This tutorial follows a minibinder of 83 residues as its sequence is changed against one target, a DUF2493 domain-containing protein from Flameovirga-type bacteria (genus Flammeovirga). The sequence used may be only one domain of that protein.

Target sequence: MNHRIMDIINFKNKLIIAGTRYFQNHTMMDSFTKEFIESNNLHQFNTQLVSGGGRGADELGEEFAIRNGFKLKKFLPDWSQGKKAGPLRNKQMAEYATHLICFWDGESPGSKSMIQLARRYGLKYRVVDYKRNRIVEENAGLLFRK

Starting binder sequence: QKPVSEMSFEERAEYLQELLGDFDKAARALTRAKRRARASGGSAEGQAEVREAQANKRRAARRVLRFYRENPDVEREADRQNQ

The predicted pose of the binder on its target:
Amino acid sequence: MNHRIMDIINFKNKLIIAGTRYFQNHTMMDSFTKEFIESNNLHQFNTQLVSGGGRGADELGEEFAIRNGFKLKKFLPDWSQGKKAGPLRNKQMAEYATHLICFWDGESPGSKSMIQLARRYGLKYRVVDYKRNRIVEENAGLLFRK
Amino acid sequence: QKPVSEMSFEERAEYLQELLGDFDKAARALTRAKRRARASGGSAEGQAEVREAQANKRRAARRVLRFYRENPDVEREADRQNQ
Repeated sequence: MNHRIMDIINFKNKLIIAGTRYFQNHTMMDSFTKEFIESNNLHQFNTQLVSGGGRGADELGEEFAIRNGFKLKKFLPDWSQGKKAGPLRNKQMAEYATHLICFWDGESPGSKSMIQLARRYGLKYRVVDYKRNRIVEENAGLLFRK
Repeated sequence: QKPVSEMSFEERAEYLQELLGDFDKAARALTRAKRRARASGGSAEGQAEVREAQANKRRAARRVLRFYRENPDVEREADRQNQ
């Protein structure tokens, strides 16, 4: 017997929390991320948080999701792809997501690449320079990402 | 309105959408209240408005969380569809 299951409106917002593997400041994660979430009308029931599964900012973002009641989706690198594993995972996240907050030291190439992907895929994003404790880049993004 | 226990899966999914809409409205109201309170320089009236909006948002969140707790089949399907 065929079971008909009604489509339930999924999270239309998907927020990547990313940054360097050395980022360890929970207070900064909380304050900048909560402000970004509020200013973009995101919340635990309309937003899925997205993690690359790494250390530092990724791990803190996962802990933020748990503390604040967000559903979480992880994109883990396929290490069988060698050096491409991280970049390919980041591309998958940028294709999937609608928003990014990135905690960057101003130098890390991995974080720079993630930010460039956010620009290319039209994500609404915020870049926090955590060494200077300030937002250094922010973009409303294109509202037409499908 | 009939009790959730008497609703079909589809009716419960639609009820969930209503609860989510209520929460979204409460969340936006809190954001507006905070903006007005800042514009008022932190007046007692502005702060009271923020506290009331916070309480409303928390009530709306509890309704959604209770729904998920009482309707785990709907929550599982919503999570599956987010893949």

The starting design is a bundle of three helices. Helix 1 does much of the work: binder F9 lies against target I5, L20 and F23 cover target F45, and F23 also reaches H43. Further along, binder D24 hydrogen-bonds to target H43, R28 rests on N41, and K34 forms a salt bridge with E38. Helix 2 adds A61, V64 and L65, all against F45. On helix 3, binder E75 and D79 both form salt bridges with target K71. Near the end of that helix, N82 sits against N10 and F11, its side chain hydrogen-bonds to the backbone of F11, and its own backbone hydrogen-bonds to Y96.

Structures and outcomes here are computed, not measured: the effect of each sequence change is inferred from how a structure prediction model rates the interface. Whether any of these designs binds in reality is unknown. Each variant is built on the running best and compared with it.

## Variant 1: D79A

The replacement is on helix 3 of the binder, where D79 forms a salt bridge with target K71. Alanine is small and uncharged.

Predicted binding is reduced, so the starting design remains the running best. A79 makes no steady contact with the target. The likely reason is the lost charge pairing: alanine offers nothing to attract a lysine.

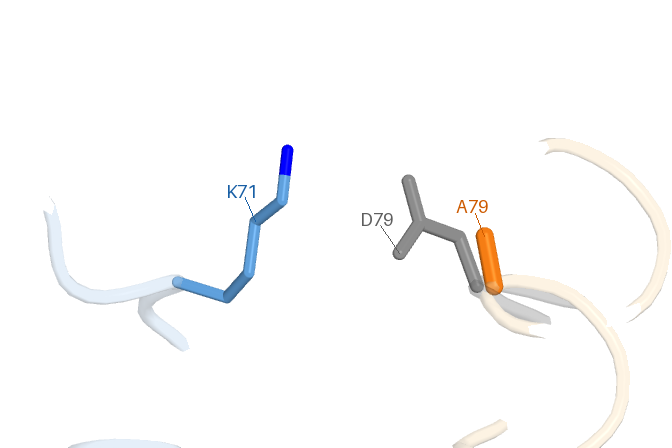
Close-up of D79A, with the old side chain in gray, the new one in orange and target residue K71 in blue. These views use one predicted model apiece and draw its polar contacts as dashes; the text follows the consensus of the predictions, so the two can differ.

## Variant 2: E14Q + R28N + L65F + E77K

Four replacements arrive together. Binder R28, on helix 1, rests on target N41, and L65, on helix 2, lies against F45. E14 on helix 1 and E77 on helix 3 have no steady contact with the target in the starting model.

Predicted binding is sharply reduced, and the starting design is kept. The model no longer places this binder with confidence, so its new contacts can't be read. Nothing here shows which replacement is responsible.

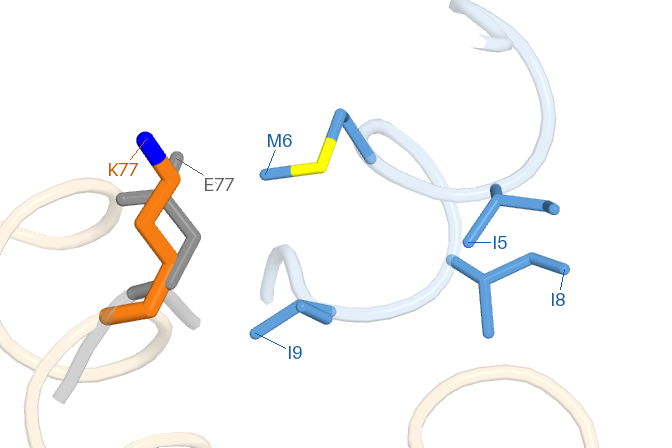
Close-up of E77K, with target residues I5, M6, I8 and I9 drawn.

## Variant 3: A13V

Binder A13 is on helix 1, facing the target's I5 and I8, yet its short side chain makes only slight contact with I8. Valine adds a little greasy bulk.

Predicted binding is improved, and A13V is carried forward in the new running best. V13 now lies against both I5 and I8. The gain probably comes from the larger nonpolar side chain covering more of a nonpolar surface.

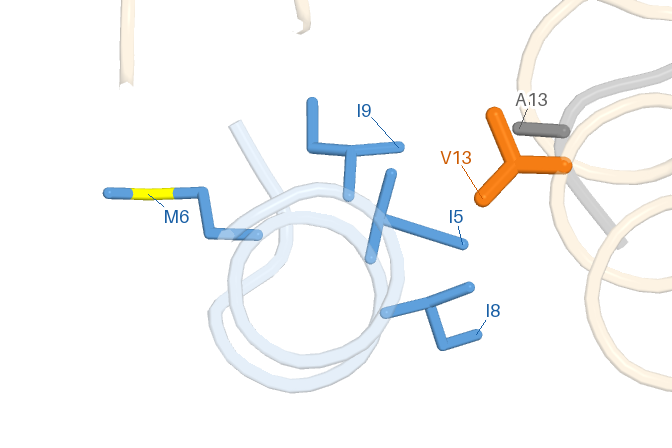
Close-up of A13V, with target residues I5, M6, I8 and I9 drawn.

## Variant 4: F9M

In the running best, binder F9 on helix 1 sits against target M1. Methionine is also nonpolar, but it is flexible and lacks the aromatic ring.

Predicted binding is reduced, and F9 stays. M9 has only a weak contact with I5. Two neighboring contacts also disappear: binder E10 with I5, and binder N82 with N10. A plausible reading is that the methionine covers this patch less well than the broad ring does.

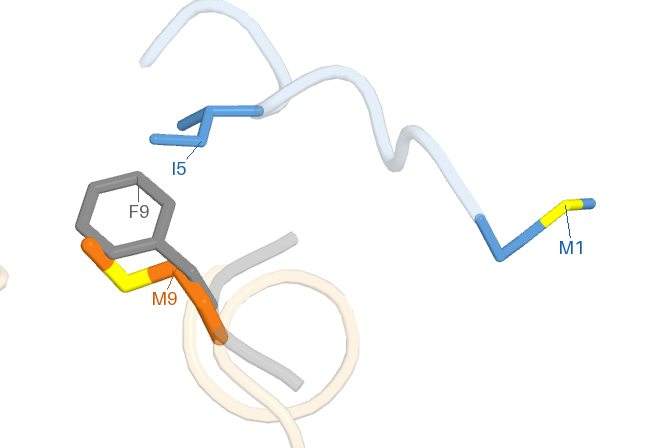
Close-up of F9M, with target residues M1 and I5 drawn.

## Variant 5: F9M + E10R + F23L + A27Y

All four replacements are on helix 1. Binder F9 touches M1, E10 lies against I5, F23 covers H43 and F45, and A27 is only lightly in contact with H43.

Predicted binding is sharply reduced, and the running best is unchanged. M9 loses steady contact and R10 keeps only a faint one with I5. L23 still covers H43 and F45, while Y27 gains a firmer contact with H43. Two hydrogen bonds appear, binder D24 to N46 and T31 to N41, but the salt bridge between binder E14 and target R4 is lost, as is A61's contact with F45. F9M was unfavorable by itself, so it may contribute here; the shares of the other three can't be separated.

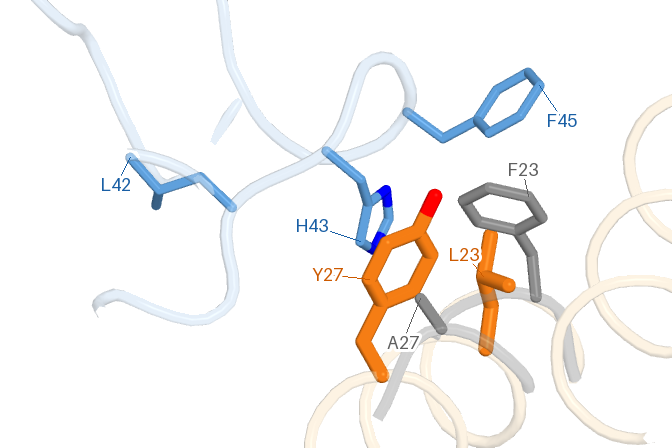
Close-up of F23L and A27Y, with target residues L42, H43 and F45 drawn.

## Variant 6: Q81V

Binder Q81 is on helix 3, resting on target M6. The replacement exchanges a polar side chain for a compact nonpolar one.

Predicted binding is improved, and the running best now carries V81 as well as V13. V81 keeps M6 and adds I9 and N10. Valine probably suits the spot because M6 and I9 are themselves nonpolar.

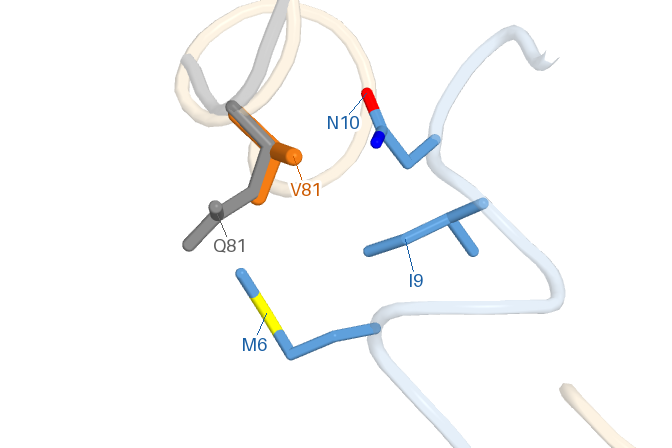
Close-up of Q81V, with target residues M6, I9 and N10 drawn.

## Variant 7: Q17A + Q54R + K57Y + A61K

Binder Q17, on helix 1, lies against target I8. The other three replacements are on helix 2: A61 touches F45, while Q54 and K57 have no steady contact with the target.

Predicted binding is improved, and all four replacements join the running best. A17 still rests on I8, and R54 and Y57 remain without steady target contacts. K61 stays against F45 and gains a hydrogen bond to Q44, while binder F9 now reaches I5. The new hydrogen bond may help, but the four changes came as a set and the gain can't be assigned to any one of them.

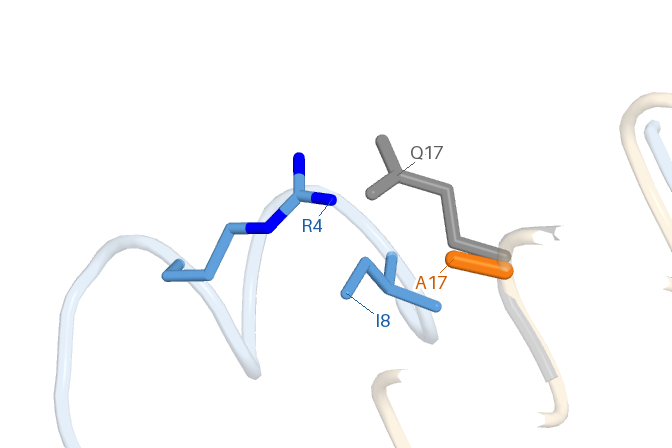
Close-up of Q17A, with target residues R4 and I8 drawn.

## Variant 8: E77V

Binder E77, on helix 3, now lies against target M1. Valine removes its charge and shortens the side chain.

Predicted binding is unchanged, and E77 is retained. V77 still touches M1, but the neighboring binder residue A78 loses its contact with I9. The kept and lost contacts may roughly offset each other.

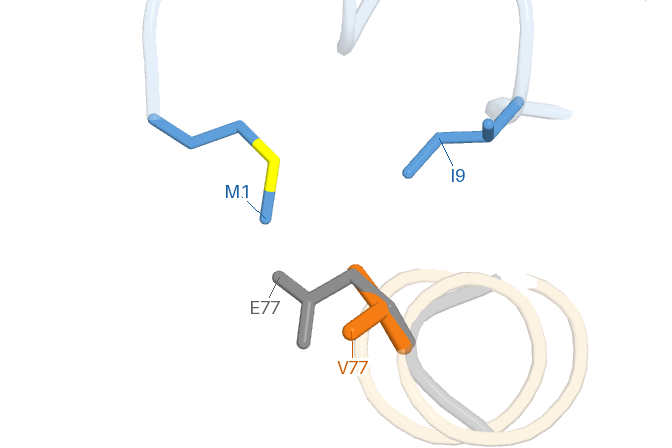
Close-up of E77V, with target residues M1 and I9 drawn.

## Variant 9: E10Y + T31S + R35E + N82M

Three replacements fall on helix 1: binder E10 lies against I5, T31 against E38, and R35 lightly touches E38 and S39. The fourth is on helix 3, where N82 rests on F11. The side chain of N82 hydrogen-bonds to the backbone of I9 and F11, and its own backbone hydrogen-bonds to Q48.

Predicted binding is sharply reduced, and the running best stands. Y10 has only a weak contact with N2, S31 only a weak one with E38, and E35 none that is steady. M82 lies against F11 and K71 but makes none of the hydrogen bonds N82 had, and the backbone hydrogen bond from binder Q83 to K73 also goes. Losing that polar network is a likely contributor, though the set doesn't isolate it.

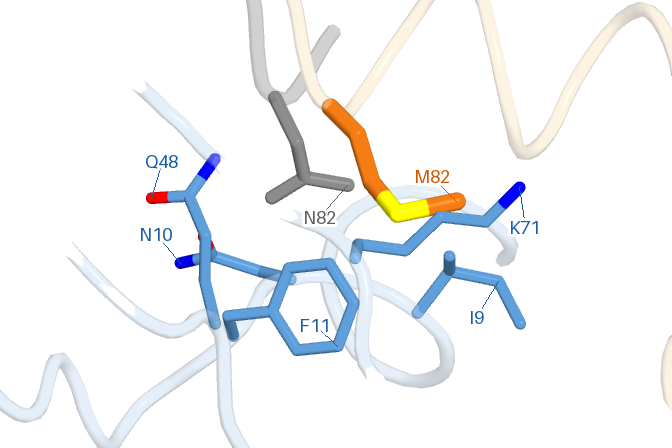
Close-up of N82M, with target residues I9, N10, F11, Q48 and K71 drawn.

## Variant 10: E14A + L16F + A17K + A78V

On helix 1, binder E14 rests on target R4 and forms a salt bridge with it, L16 grazes I8, and A17 lies against I8. On helix 3, A78 touches I9.

Predicted binding is unchanged, so none of the four is adopted. A14 has no steady contact, F16 still only grazes I8, and K17 keeps its place against I8. V78 touches both I9 and F11, and binder E77 gains I9. The added nonpolar contact on helix 3 may compensate for the lost salt bridge, but the combination can't prove it.

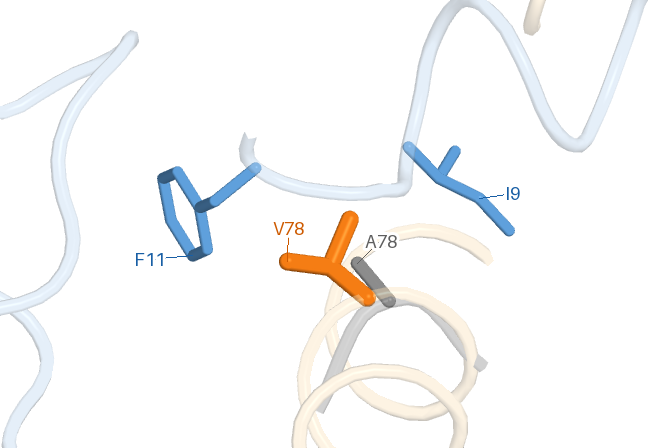
Close-up of A78V, with target residues I9 and F11 drawn.

## Variant 11: V13F

Binder V13 lies against target I5 and I8. Phenylalanine keeps the position nonpolar but makes it much larger.

Predicted binding is reduced, and V13 remains. F13 touches I5 and I9 but no longer I8. Binder L16 picks up I8, while F9 loses I5. The ring is probably too bulky to fit here without disturbing its neighbors.

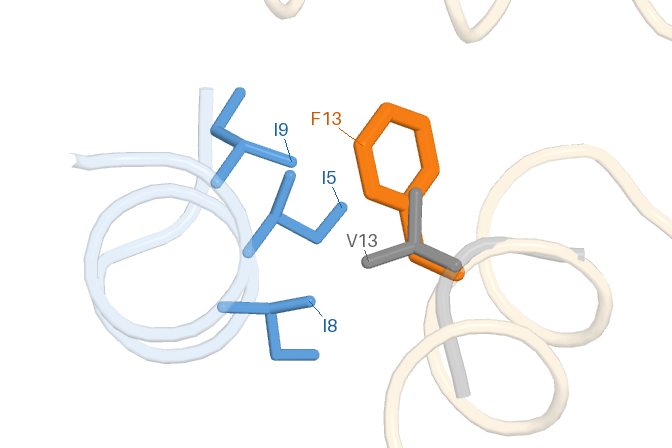
Close-up of V13F, with target residues I5, I8 and I9 drawn.

## Variant 12: E14M

Binder E14 both rests on target R4 and pairs with its charge. Methionine gives up the charge for a nonpolar side chain.

Predicted binding is unchanged, and E14 is kept. M14 stays against R4 and adds I8. The extra nonpolar contact may make up for the missing salt bridge.

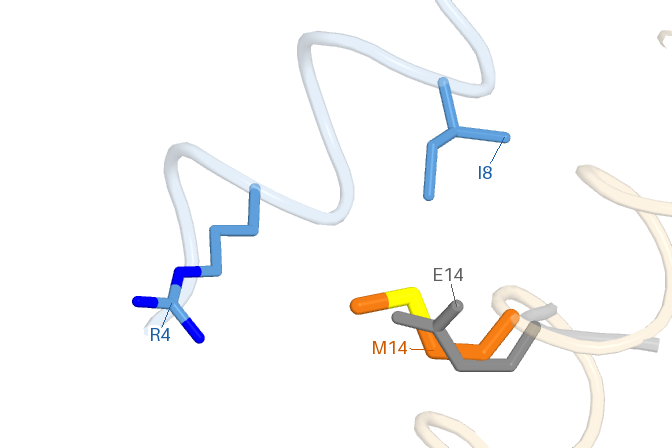
Close-up of E14M, with target residues R4 and I8 drawn.

## Variant 13: V13I

This replacement returns to binder V13, beside target I5 and I8. Isoleucine is only slightly larger than valine.

Predicted binding is unchanged, and V13 stays. I13 holds I5 and I8 and adds I9, but binder F9 loses its contact with I5, as it did with V13F. That loss alone therefore doesn't account for the poorer result with phenylalanine. A modest increase in size seems tolerable here, without being useful.

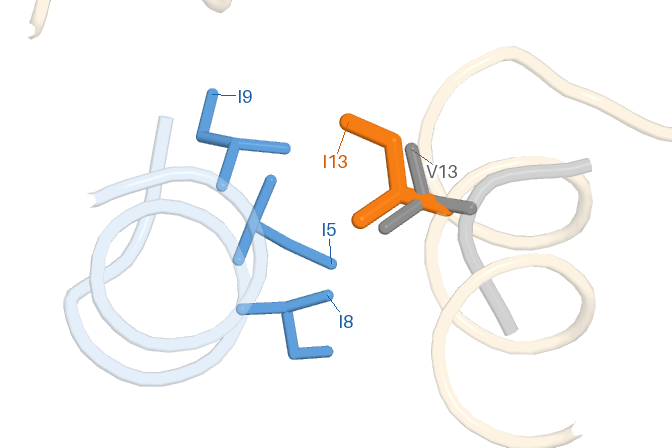
Close-up of V13I, with target residues I5, I8 and I9 drawn.

## Variant 14: F9P

Binder F9 now lies against both M1 and I5 of the target. Proline is smaller, rigid and not aromatic.

Predicted binding is reduced, and F9 is retained. P9 has no steady contact. Elsewhere, binder V13 trades I8 for R4, L16 gains I8, E77 gains I9, and E75 loses its salt bridge with K71. The simplest inference is that proline is too small to replace the nonpolar surface of the ring.

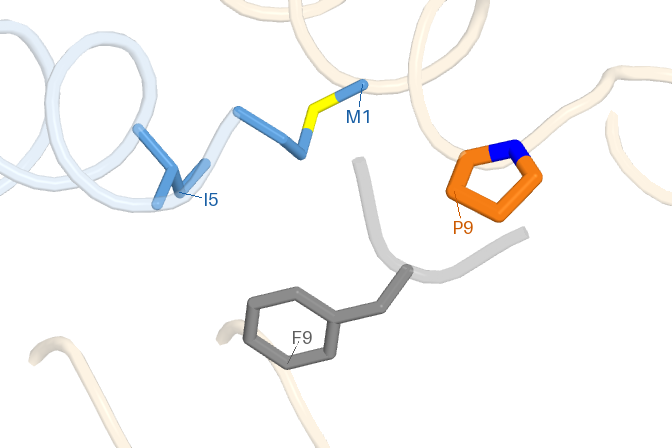
Close-up of F9P, with target residues M1 and I5 drawn.

## Variant 15: A78S

Binder A78, on helix 3, lies against target I9. Serine is nearly as small but carries a hydroxyl group.

Predicted binding is unchanged, and A78 stays. The side chain of S78 hydrogen-bonds to the backbone of I9, and binder E77 also comes to rest on I9. The new polar contact may simply stand in for the nonpolar one.

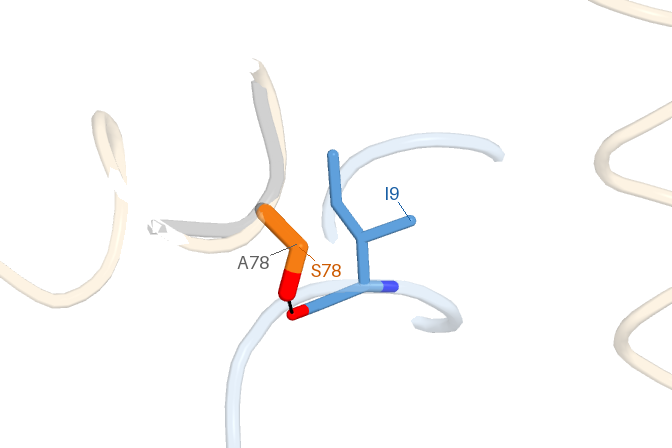
Close-up of A78S, with target residue I9 drawn.

## Variant 16: Y68H + D79N + V81I + N82H

Binder Y68, on helix 2, has a slight contact with F45. The rest are on helix 3: D79 forms its salt bridge with K71, V81 covers M6, I9 and N10, and N82 holds its hydrogen bonds to I9, F11 and Q48 while resting on F11.

Predicted binding is sharply reduced, and the running best is untouched. H68 loses steady contact, and N79 only faintly touches K71. I81 covers M1 and M6 but not I9 or N10. H82 rests on F11 and hydrogen-bonds to N10, without the earlier hydrogen bonds, and binder Q83 loses its backbone hydrogen bond to K73. Asparagine has no charge to pair with K71, which may be part of the cause, but the four effects remain entangled.

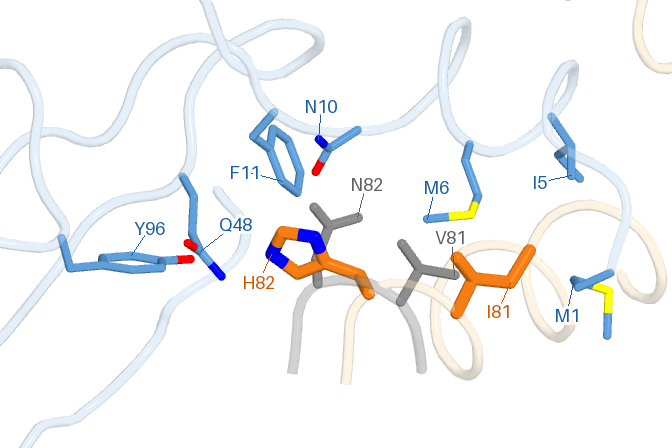
Close-up of V81I and N82H, with target residues M1, I5, M6, N10, F11, Q48 and Y96 drawn.

## Variant 17: D24I + E77D + A78T + Q83N

Binder D24, on helix 1, hydrogen-bonds to target H43. On helix 3, E77 lies against M1 and A78 against I9. Q83, in the loop that follows, makes a backbone hydrogen bond to K73.

Predicted binding is sharply reduced, and the running best holds. The binder has no reliable modelled placement, so the contacts can't explain the result. D24I removes a side chain able to hydrogen-bond to H43, but its share is unknown.

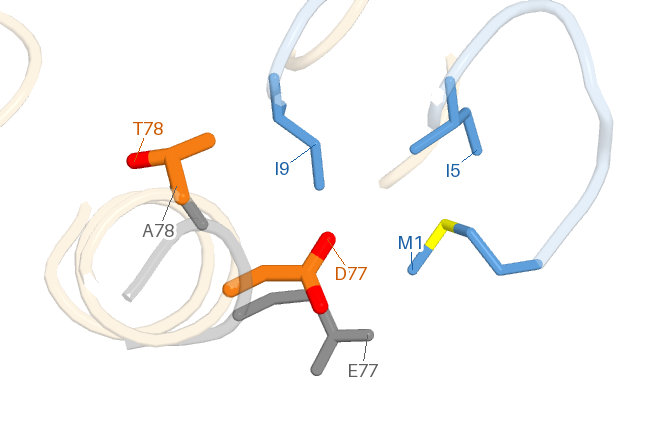
Close-up of E77D and A78T, with the variant laid onto the earlier design's pose and target residues M1, I5 and I9 drawn.

## The final design

The overall best is the design reached with variant 7. It carries A13V, Q17A, Q54R, K57Y, A61K and Q81V, and its predicted binding is greatly improved over the starting design.

Final binder sequence: QKPVSEMSFEERVEYLAELLGDFDKAARALTRAKRRARASGGSAEGQAEVREARANYRRAKRRVLRFYRENPDVEREADRVNQ

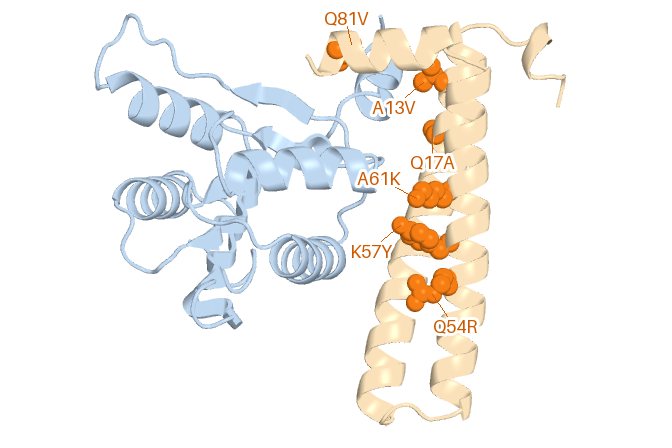
The whole final complex, with the target in pale blue, the binder in pale orange and the side chains that differ from the start as orange spheres.

## What this target wants from a binder

The predictions favor a nonpolar face on helix 1 against target M1, I5 and I8. Position 9 favors phenylalanine; methionine and proline each do worse alone. Position 13 favors a mid-sized nonpolar side chain: valine improves on alanine, isoleucine matches valine, and phenylalanine is too much. Position 14 is more forgiving, since replacing glutamate with methionine costs nothing in the predictions, despite the lost salt bridge with R4.

On helix 3, valine at position 81 suits the surface around M6 and I9 better than glutamine. Position 79 favors aspartate, whose negative charge answers K71. Position 78 accepts alanine or serine equally. Asparagine at 82 looks worth keeping for its hydrogen bonds, although its replacements were only tried within larger sets.

Around F45, the final design relies on L20, F23, V64 and L65, with K61 adding a hydrogen bond to Q44. Lysine at 61 came in with a favorable set, so its own value is unproven.

What to avoid, on this evidence, is shrinking the aromatic contact at 9, overfilling position 13, or removing the charge at 79. Changing several contact residues at once is also risky: most such sets did worse, and they reveal little about which change mattered.